Designing a minibinder against a ParE toxin

The target is ParE, the toxin of a type II toxin-antitoxin system (parDE) from an unclassified Butyrivibrio.

Target sequence: MNVFEVKATTQAEEQIREIAYHISVTLQAPDAAAAMLDDLDEAFETISKNPERQFLVEEEPWHSEGVRKIKVKNYLVYFWIDIEHAAVQVTGVCYAKRDQKKFLSKMDLH

Starting minibinder, 86 residues: MLEFFFPDLENGIYKIKVPSLEKEEVEKHIEEYAKEIKEEEGVSSVEQLILPDENGRVQLARLKYGKKRIYFRYDPEKQILTVEKR

Computed backbone of the complex, before any changes:
């Protein structure tokens, strides 16, 4: 079984923290924030084991860069597969809202 | 059983009356707890997340190691800290 190490860019880590902060502090719903963190961890387990099964992002240049996505309830996780290091680089985590093109245009790949 | 000594807790939900939960206090206790987890569970790292509000009070913190998670959720109105290990 091939297991990839899951890494996250600084930007992706900040996005996860910001989402958890918004739910727990701004919305005063720490139980929901904990559930979201659990859901993300489950998605990370999935892409650690089967990253190539996730669909490529359709928009260029991310499609050609090999950027993939996995939907986790109300969130999208963007990543690419670093074959050289046997790793998955998570590049973005966002609410699955309509303006995905804007999110992608600001996404760091490294 | 020591309901407020978190590393030895069985999976479950525990509630403790706590007057306040400040960022600096949480960071100190979480670090001590992470050291105990490393020794007792034999893991190389324990991931920590601490989410203080703008007043420096913590409403959510998490320790993650292996497949286990310990969540700390604080209700400042009731002054209840909920600790959940799963």
């Amino acid at each position: 079984m091939n297991v990839f190490e899951v890494k996250a860019t600084t930007q992706a880590e900040e996005q996860i923290r910001e989402i958890a902060y918004h739910i727990s502090v701004t919305l005063q719903a720490p139980d929901a924030a904990a559930a979201m963190l659990d859901d993300l961890d489950e998605a990370f387990e999935t892409i650690s084991k089967n990253p190539e099964r996730q669909f490529l992002v359709e928009e260029e240049p991310w499609h050609s860069e090999g950027v993939r996505k996995i939907k986790v309830k109300n969130y999208l996780v963007y990543f690419w597969i670093d074959i050289e290091h046997a790793a998955v680089q998570v590049t973005g985590v966002c609410y699955a809202k309509r303006d995905q093109k804007k999110f992608l245009s600001k996404m760091d790949l490294h | 059983m020591l309901e407020f000594f978190f590393p030895d807790l069985e999976n479950g939900i525990y509630k403790i009356k706590v007057p306040s939960l400040e960022k600096e206090e949480v960071e100190k206790h979480i670090e001590e707890y992470a050291k105990e987890i490393k020794e007792e569970e034999g893991v190389s790292s324990v991931e920590q997340l601490i989410l203080p509000d703008e007043n420096g009070r913590v409403q959510l913190a998490r320790l993650k190691y292996g497949k286990k998670r310990i969540y700390f959720r604080y209700d400042p109105e009731k002054q209840i800290l909920t600790v959940e290990k799963r």

The site is mostly helical. It runs from target Arg17 through Tyr21, Val25 and the loop residue Gln28 to Ala34, Leu37 and the acidic Asp38, Asp41 and Glu45. All structures and binding outcomes here are calculated, and none is measured. Each trial makes changes to the binder and is compared with the parent, the best design so far.

1. Q: What does p.Ile50Tyr do in strand 2? A: Predicted binding is weaker. Binder Ile50 hydrogen-bonds through its backbone to target Arg17, whereas tyrosine only grazes that residue, and binder Leu60 loses its packing against target Ser24. The larger side chain may shift how the strand sits.

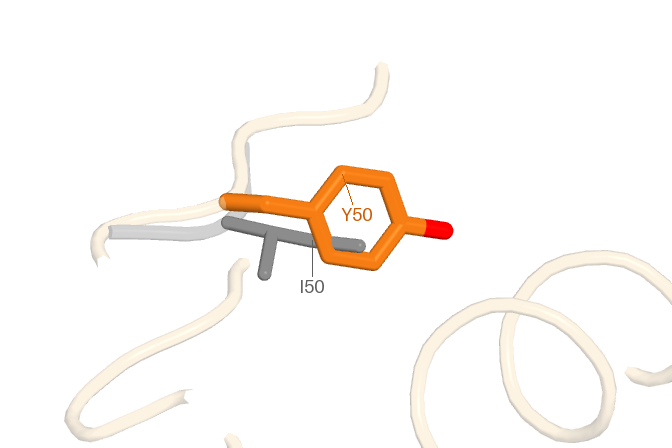
The change p.Ile50Tyr, with the old side chain gray and the new one orange; target residues, blue in close-ups, are too distant to appear here. Here and below, any dashes link polar atoms that lie close in one sampled model; the text follows the consensus of the predictions, so the two can differ.

2. Q: How does p.Tyr71Glu fare in strand 4? A: It brings a large predicted loss. Binder Tyr71 lies against target Ala34 and Asp38, hydrogen-bonding to the backbone of the first and to the second. With glutamate, no reliable binding position emerges, plausibly because the ring is gone and a negative charge faces Asp38.

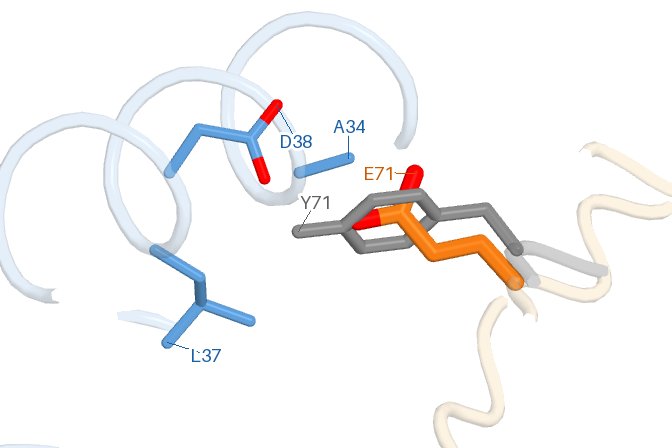
The change p.Tyr71Glu with target Ala34, Leu37 and Asp38.

3. Q: What follows from combining p.Leu60Arg, p.Arg62Trp and p.Lys64Phe in strand 3? A: The modelled interface deteriorates sharply, leaving the binder's placement uncertain. In the parent, Leu60 rests on target Ser24 and Ala33, while Arg62 and Lys64 form salt bridges with target Asp41. Aromatic rings cannot replace those charge pairs, though no single change can be blamed.

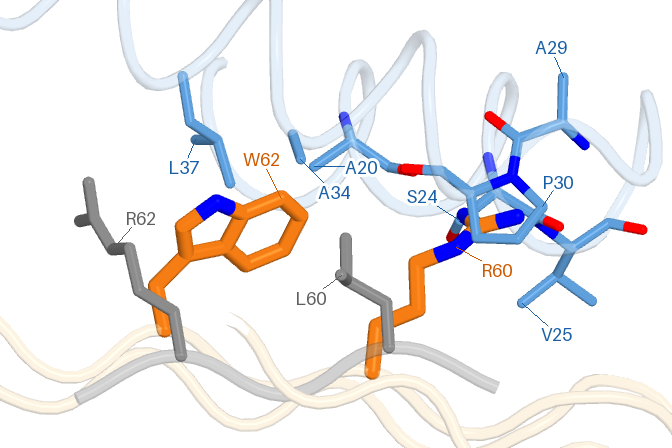
The changes p.Leu60Arg and p.Arg62Trp, overlaid on the parent's pose, near target Ser24, Ala34 and Leu37.

4. Q: What about p.Asp53Tyr, in a loop? A: Predicted binding is far weaker. Binder Asp53 sits against target Val25, and the tyrosine variant has no dependable fit. The ring may be too bulky here, but that contact alone does not explain so large an effect.

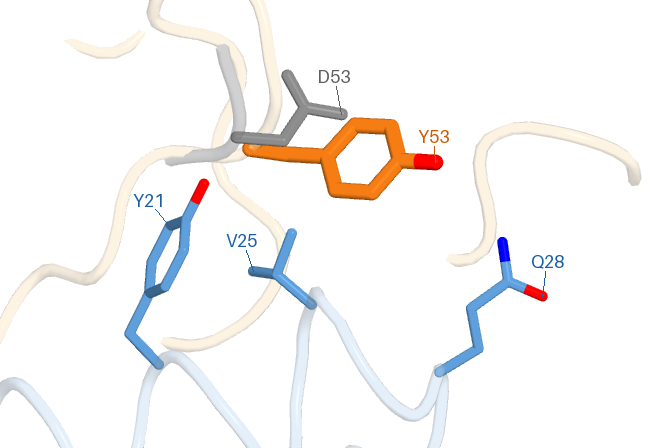
The change p.Asp53Tyr with target Tyr21, Val25 and Gln28.

5. Q: What happens with p.Arg62Tyr alone? A: The variant underperforms heavily in silico. Tyrosine cannot form the strand 3 arginine's salt bridge to target Asp41, and the complex is no longer modelled with confidence. This suggests that positive charge matters here.

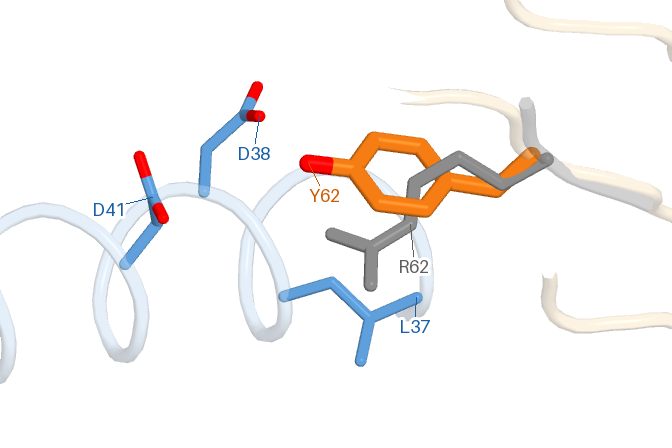
The change p.Arg62Tyr with target Leu37, Asp38 and Asp41.

6. Q: How do p.Gln59Tyr, p.Leu60Tyr and p.Arg73Asn act together? A: The predicted loss is large, with no trustworthy bound arrangement. The parent's Gln59 hydrogen-bonds to target Gln28, its Leu60 fits against small target side chains, and its Arg73, in strand 4, pairs with target Asp31. Crowding by two rings or the missing charge could contribute.

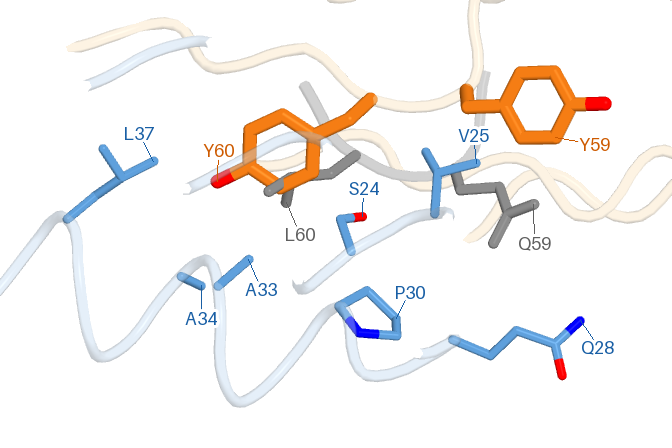
The changes p.Leu60Tyr and p.Gln59Tyr near target Ser24, Gln28 and Ala33.

7. Q: What does p.Ile50Gln do? A: The modelled interaction gets weaker. The backbone hydrogen bond to target Arg17 survives, but binder Tyr71 stops packing against target Asp38. Since both replacements at position 50 disturb contacts elsewhere, isoleucine, a good strand former, may help hold the sheet in position.

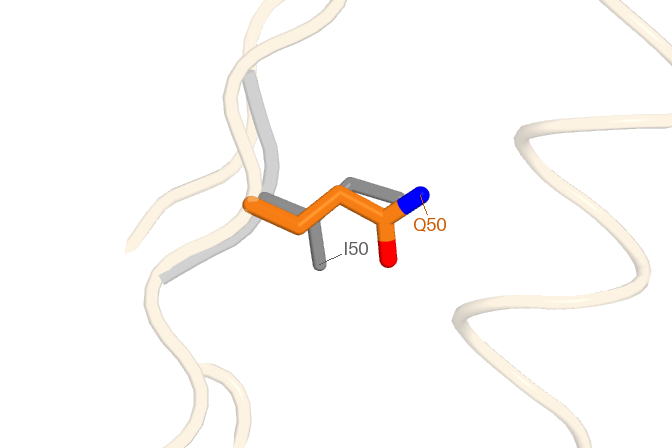
The change p.Ile50Gln, with no target residue near enough to show.

8. Q: How does p.Leu51Met fare in strand 2? A: Predicted binding is essentially unchanged, so leucine stays. Methionine keeps the packing against target Arg17 and Ala20 and also reaches Tyr21. A similar hydrophobic side chain seems to serve equally well, and an added contact need not be a gain.

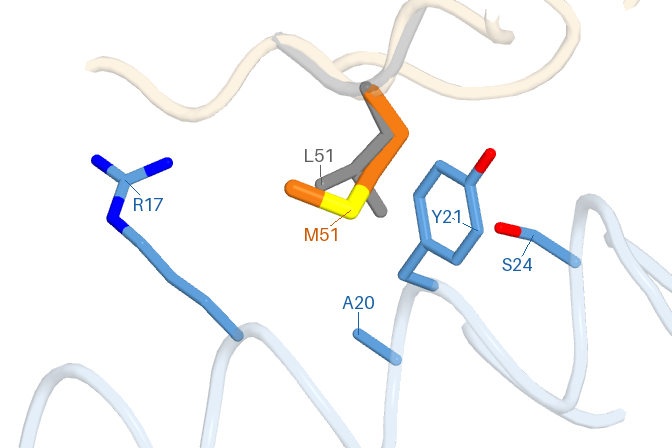
The change p.Leu51Met with target Arg17, Ala20, Tyr21 and Ser24.

9. Q: And p.Leu51Asp, at the same position? A: The modelled interaction gets much weaker, and the binder cannot be placed reliably. Aspartate could in principle pair with target Arg17, but the position appears to need the nonpolar packing that leucine and methionine supply.

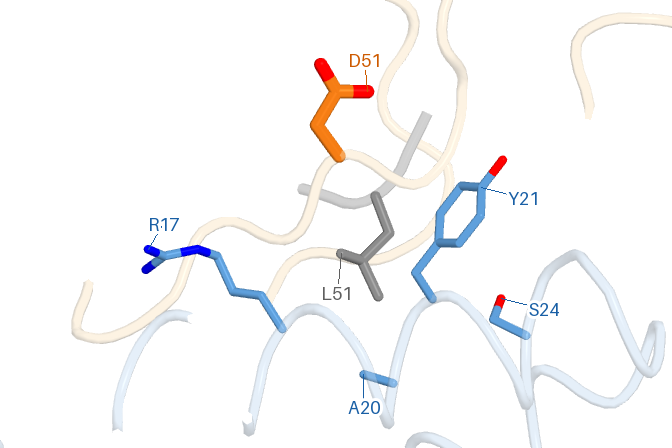
The change p.Leu51Asp with target Arg17, Ala20, Tyr21 and Ser24.

10. Q: What comes of p.Ile50Ala, p.Arg69Leu and p.Tyr71Phe together? A: They bring a large predicted loss and an uncertain binding position. In strand 4, leucine cannot make Arg69's salt bridges to target Asp38 and Asp41, and phenylalanine lacks Tyr71's hydrogen-bonding hydroxyl. Either could matter, as could the smaller residue at position 50.

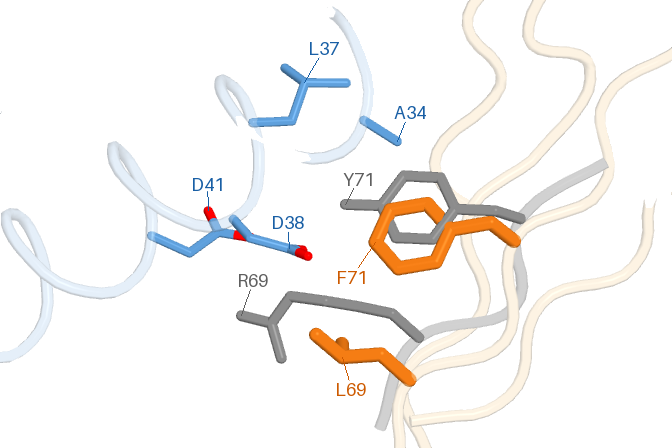
The changes p.Tyr71Phe and p.Arg69Leu, overlaid on the parent's pose, with target Ala34, Leu37, Asp38 and Asp41.

11. Q: What about p.Lys67Asn, in a loop? A: It outperforms the parent in silico and is carried forward. Binder Lys67 only brushes target Glu45, and asparagine makes no lasting contact with the target, so the contacts do not explain the gain.

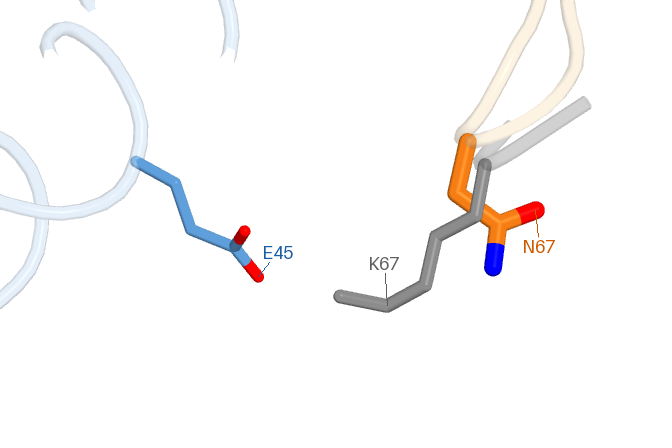
The change p.Lys67Asn with target Glu45.

12. Q: How do p.Pro52Ala, p.Asn67Arg and p.Pro76Lys act together? A: The modelled interface improves, and all three enter the parent. Binder Arg67 gains a salt bridge to target Glu45, although it lies near the like-charged target Lys49. In strand 2, Ala52 grazes target Tyr21 and Val25 where proline grazed Arg17 and Tyr21, and the binder's loop residue Lys76 just reaches target Gln28. Elsewhere, binder Gln59 trades its hydrogen bond to Gln28 for packing against target Ser24 and Val25, and binder Leu49 leaves target Leu37. The new charge pair may help, but its share is not isolated.

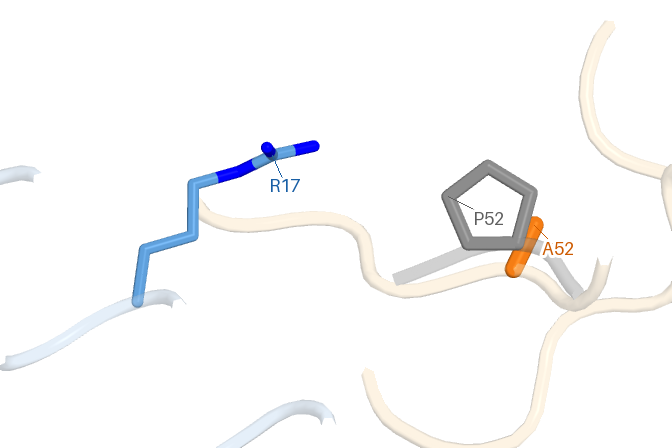
The change p.Pro52Ala with target Arg17.

13. Q: What follows from p.Arg62Tyr, p.Tyr71Phe and p.Arg86Ala? A: Predicted binding is far weaker. Binder Tyr62 leans on target Leu37 in place of the salt bridge to Asp41. Binder Phe71 still meets target Ala34 and Leu37 but loses both hydrogen bonds and its packing against Asp38, while Ala86, in strand 5, gives up a salt bridge to that same aspartate. Nonpolar contact apparently cannot make up for these combined polar losses.

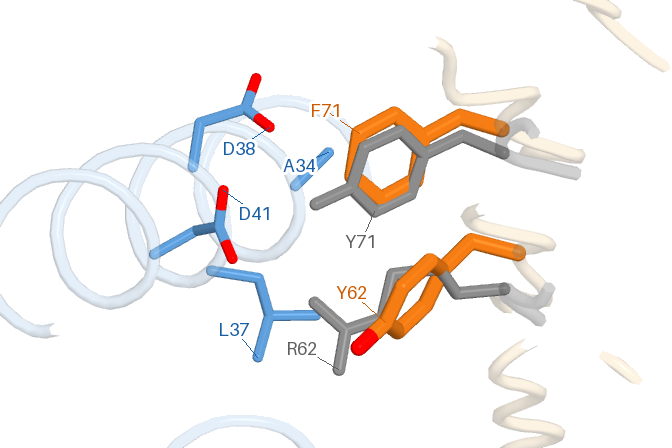
The changes p.Tyr71Phe and p.Arg62Tyr with target Ala34, Leu37, Asp38 and Asp41.

14. Q: What does p.Arg73Ile do? A: It performs about as well as the parent in silico and is not kept. Isoleucine preserves the packing against target Pro30 and Asp31 without the salt bridge to Asp31, suggesting that this charge pair is dispensable.

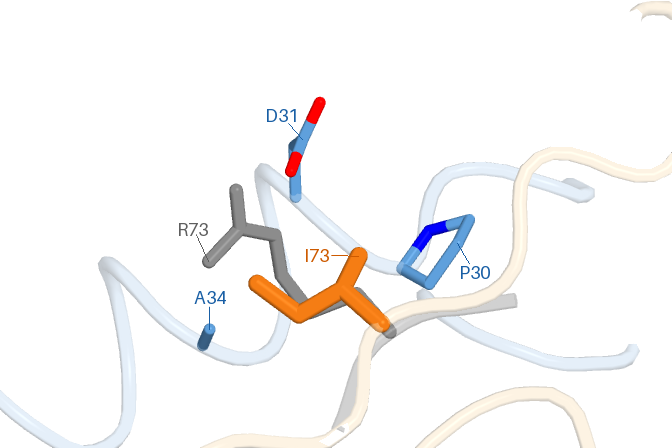
The change p.Arg73Ile with target Pro30, Asp31 and Ala34.

15. Q: How does p.Glu3Leu fare near the binder's N-terminus? A: There is no clear predicted gain or loss, and the parent stands. Neither residue makes steady contact with the target from this loop, which fits a neutral result.

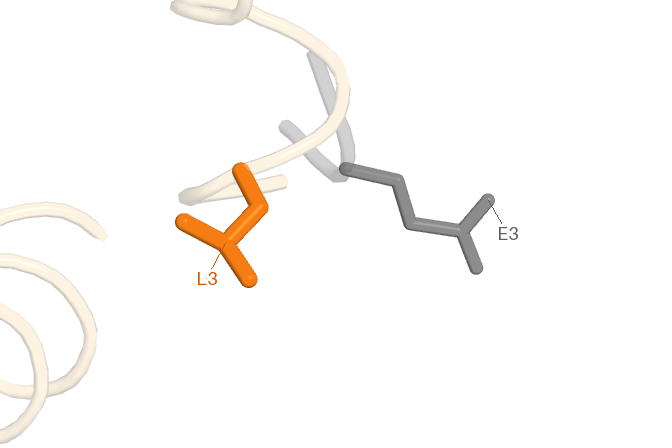
The change p.Glu3Leu, with the parent overlaid on the new pose and no target residue near enough to show.

16. Q: What happens with p.Lys64Tyr in strand 3? A: The modelled interface deteriorates. Lysine both lies against target Asp41 and forms a salt bridge with it, whereas tyrosine hardly reaches it. Losing that close, charged contact is the likely cause.

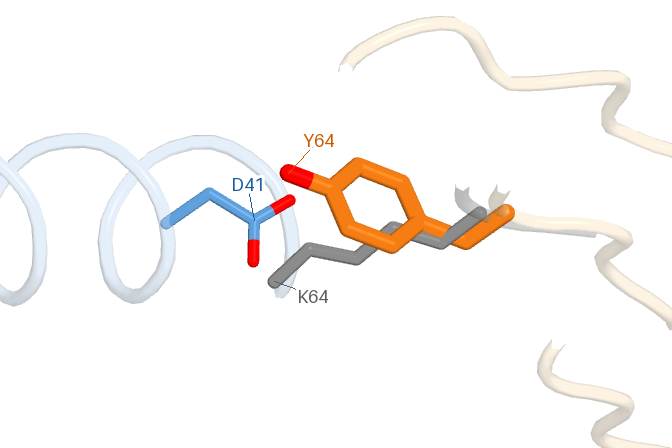
The change p.Lys64Tyr with target Asp41.

17. Q: What does p.Ala52Asn do? A: Predicted binding stays about level, and alanine remains. Both residues only skim target Tyr21 and Val25, so this side chain probably contributes little directly.

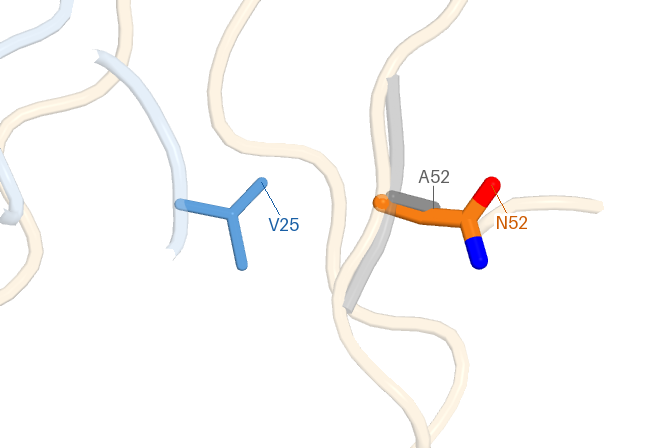
The change p.Ala52Asn with target Val25.

The best design comes from trial 12 and differs from the start by p.Pro52Ala, p.Lys67Arg and p.Pro76Lys. It far outperforms the starting design in silico, and its interface is modelled with confidence.

Final sequence: MLEFFFPDLENGIYKIKVPSLEKEEVEKHIEEYAKEIKEEEGVSSVEQLILADENGRVQLARLKYGRKRIYFRYDKEKQILTVEKR

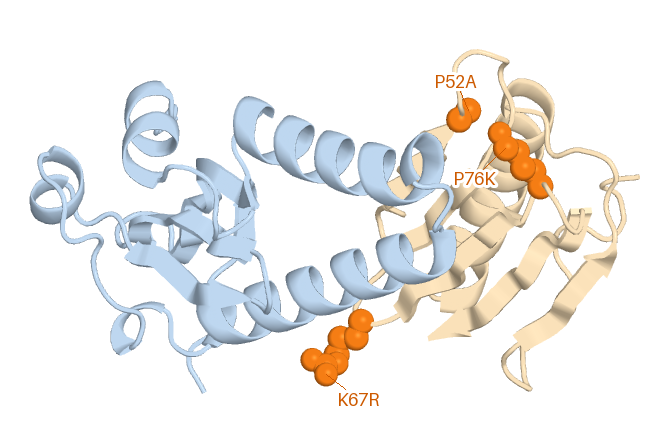
The final complex, with the target pale blue, the binder pale orange and side chains that differ from the start as orange spheres.

The predictions favor positive side chains facing the target's acidic stretch: binder Arg62 and Lys64 at Asp41, Arg69 at both Asp38 and Asp41, and Arg86 at Asp38. Binder Arg67 extends this pattern to target Glu45, although neutral asparagine also outperforms lysine there. Beside these, the predictions favor binder Tyr71, whose ring covers target Ala34 and Leu37 and whose hydroxyl can supply hydrogen bonds.

Across the rest of the site, the models favor packing: leucine or methionine at binder position 51 against target Arg17, Ala20 and Tyr21, binder Gln59 and Leu60 around target Ser24, and arginine or isoleucine at position 73 over target Pro30. They argue against acidic residues at binder positions 51 and 71, aromatic replacements at 53, 62 and 64, and exchanging Ile50 for tyrosine or glutamine.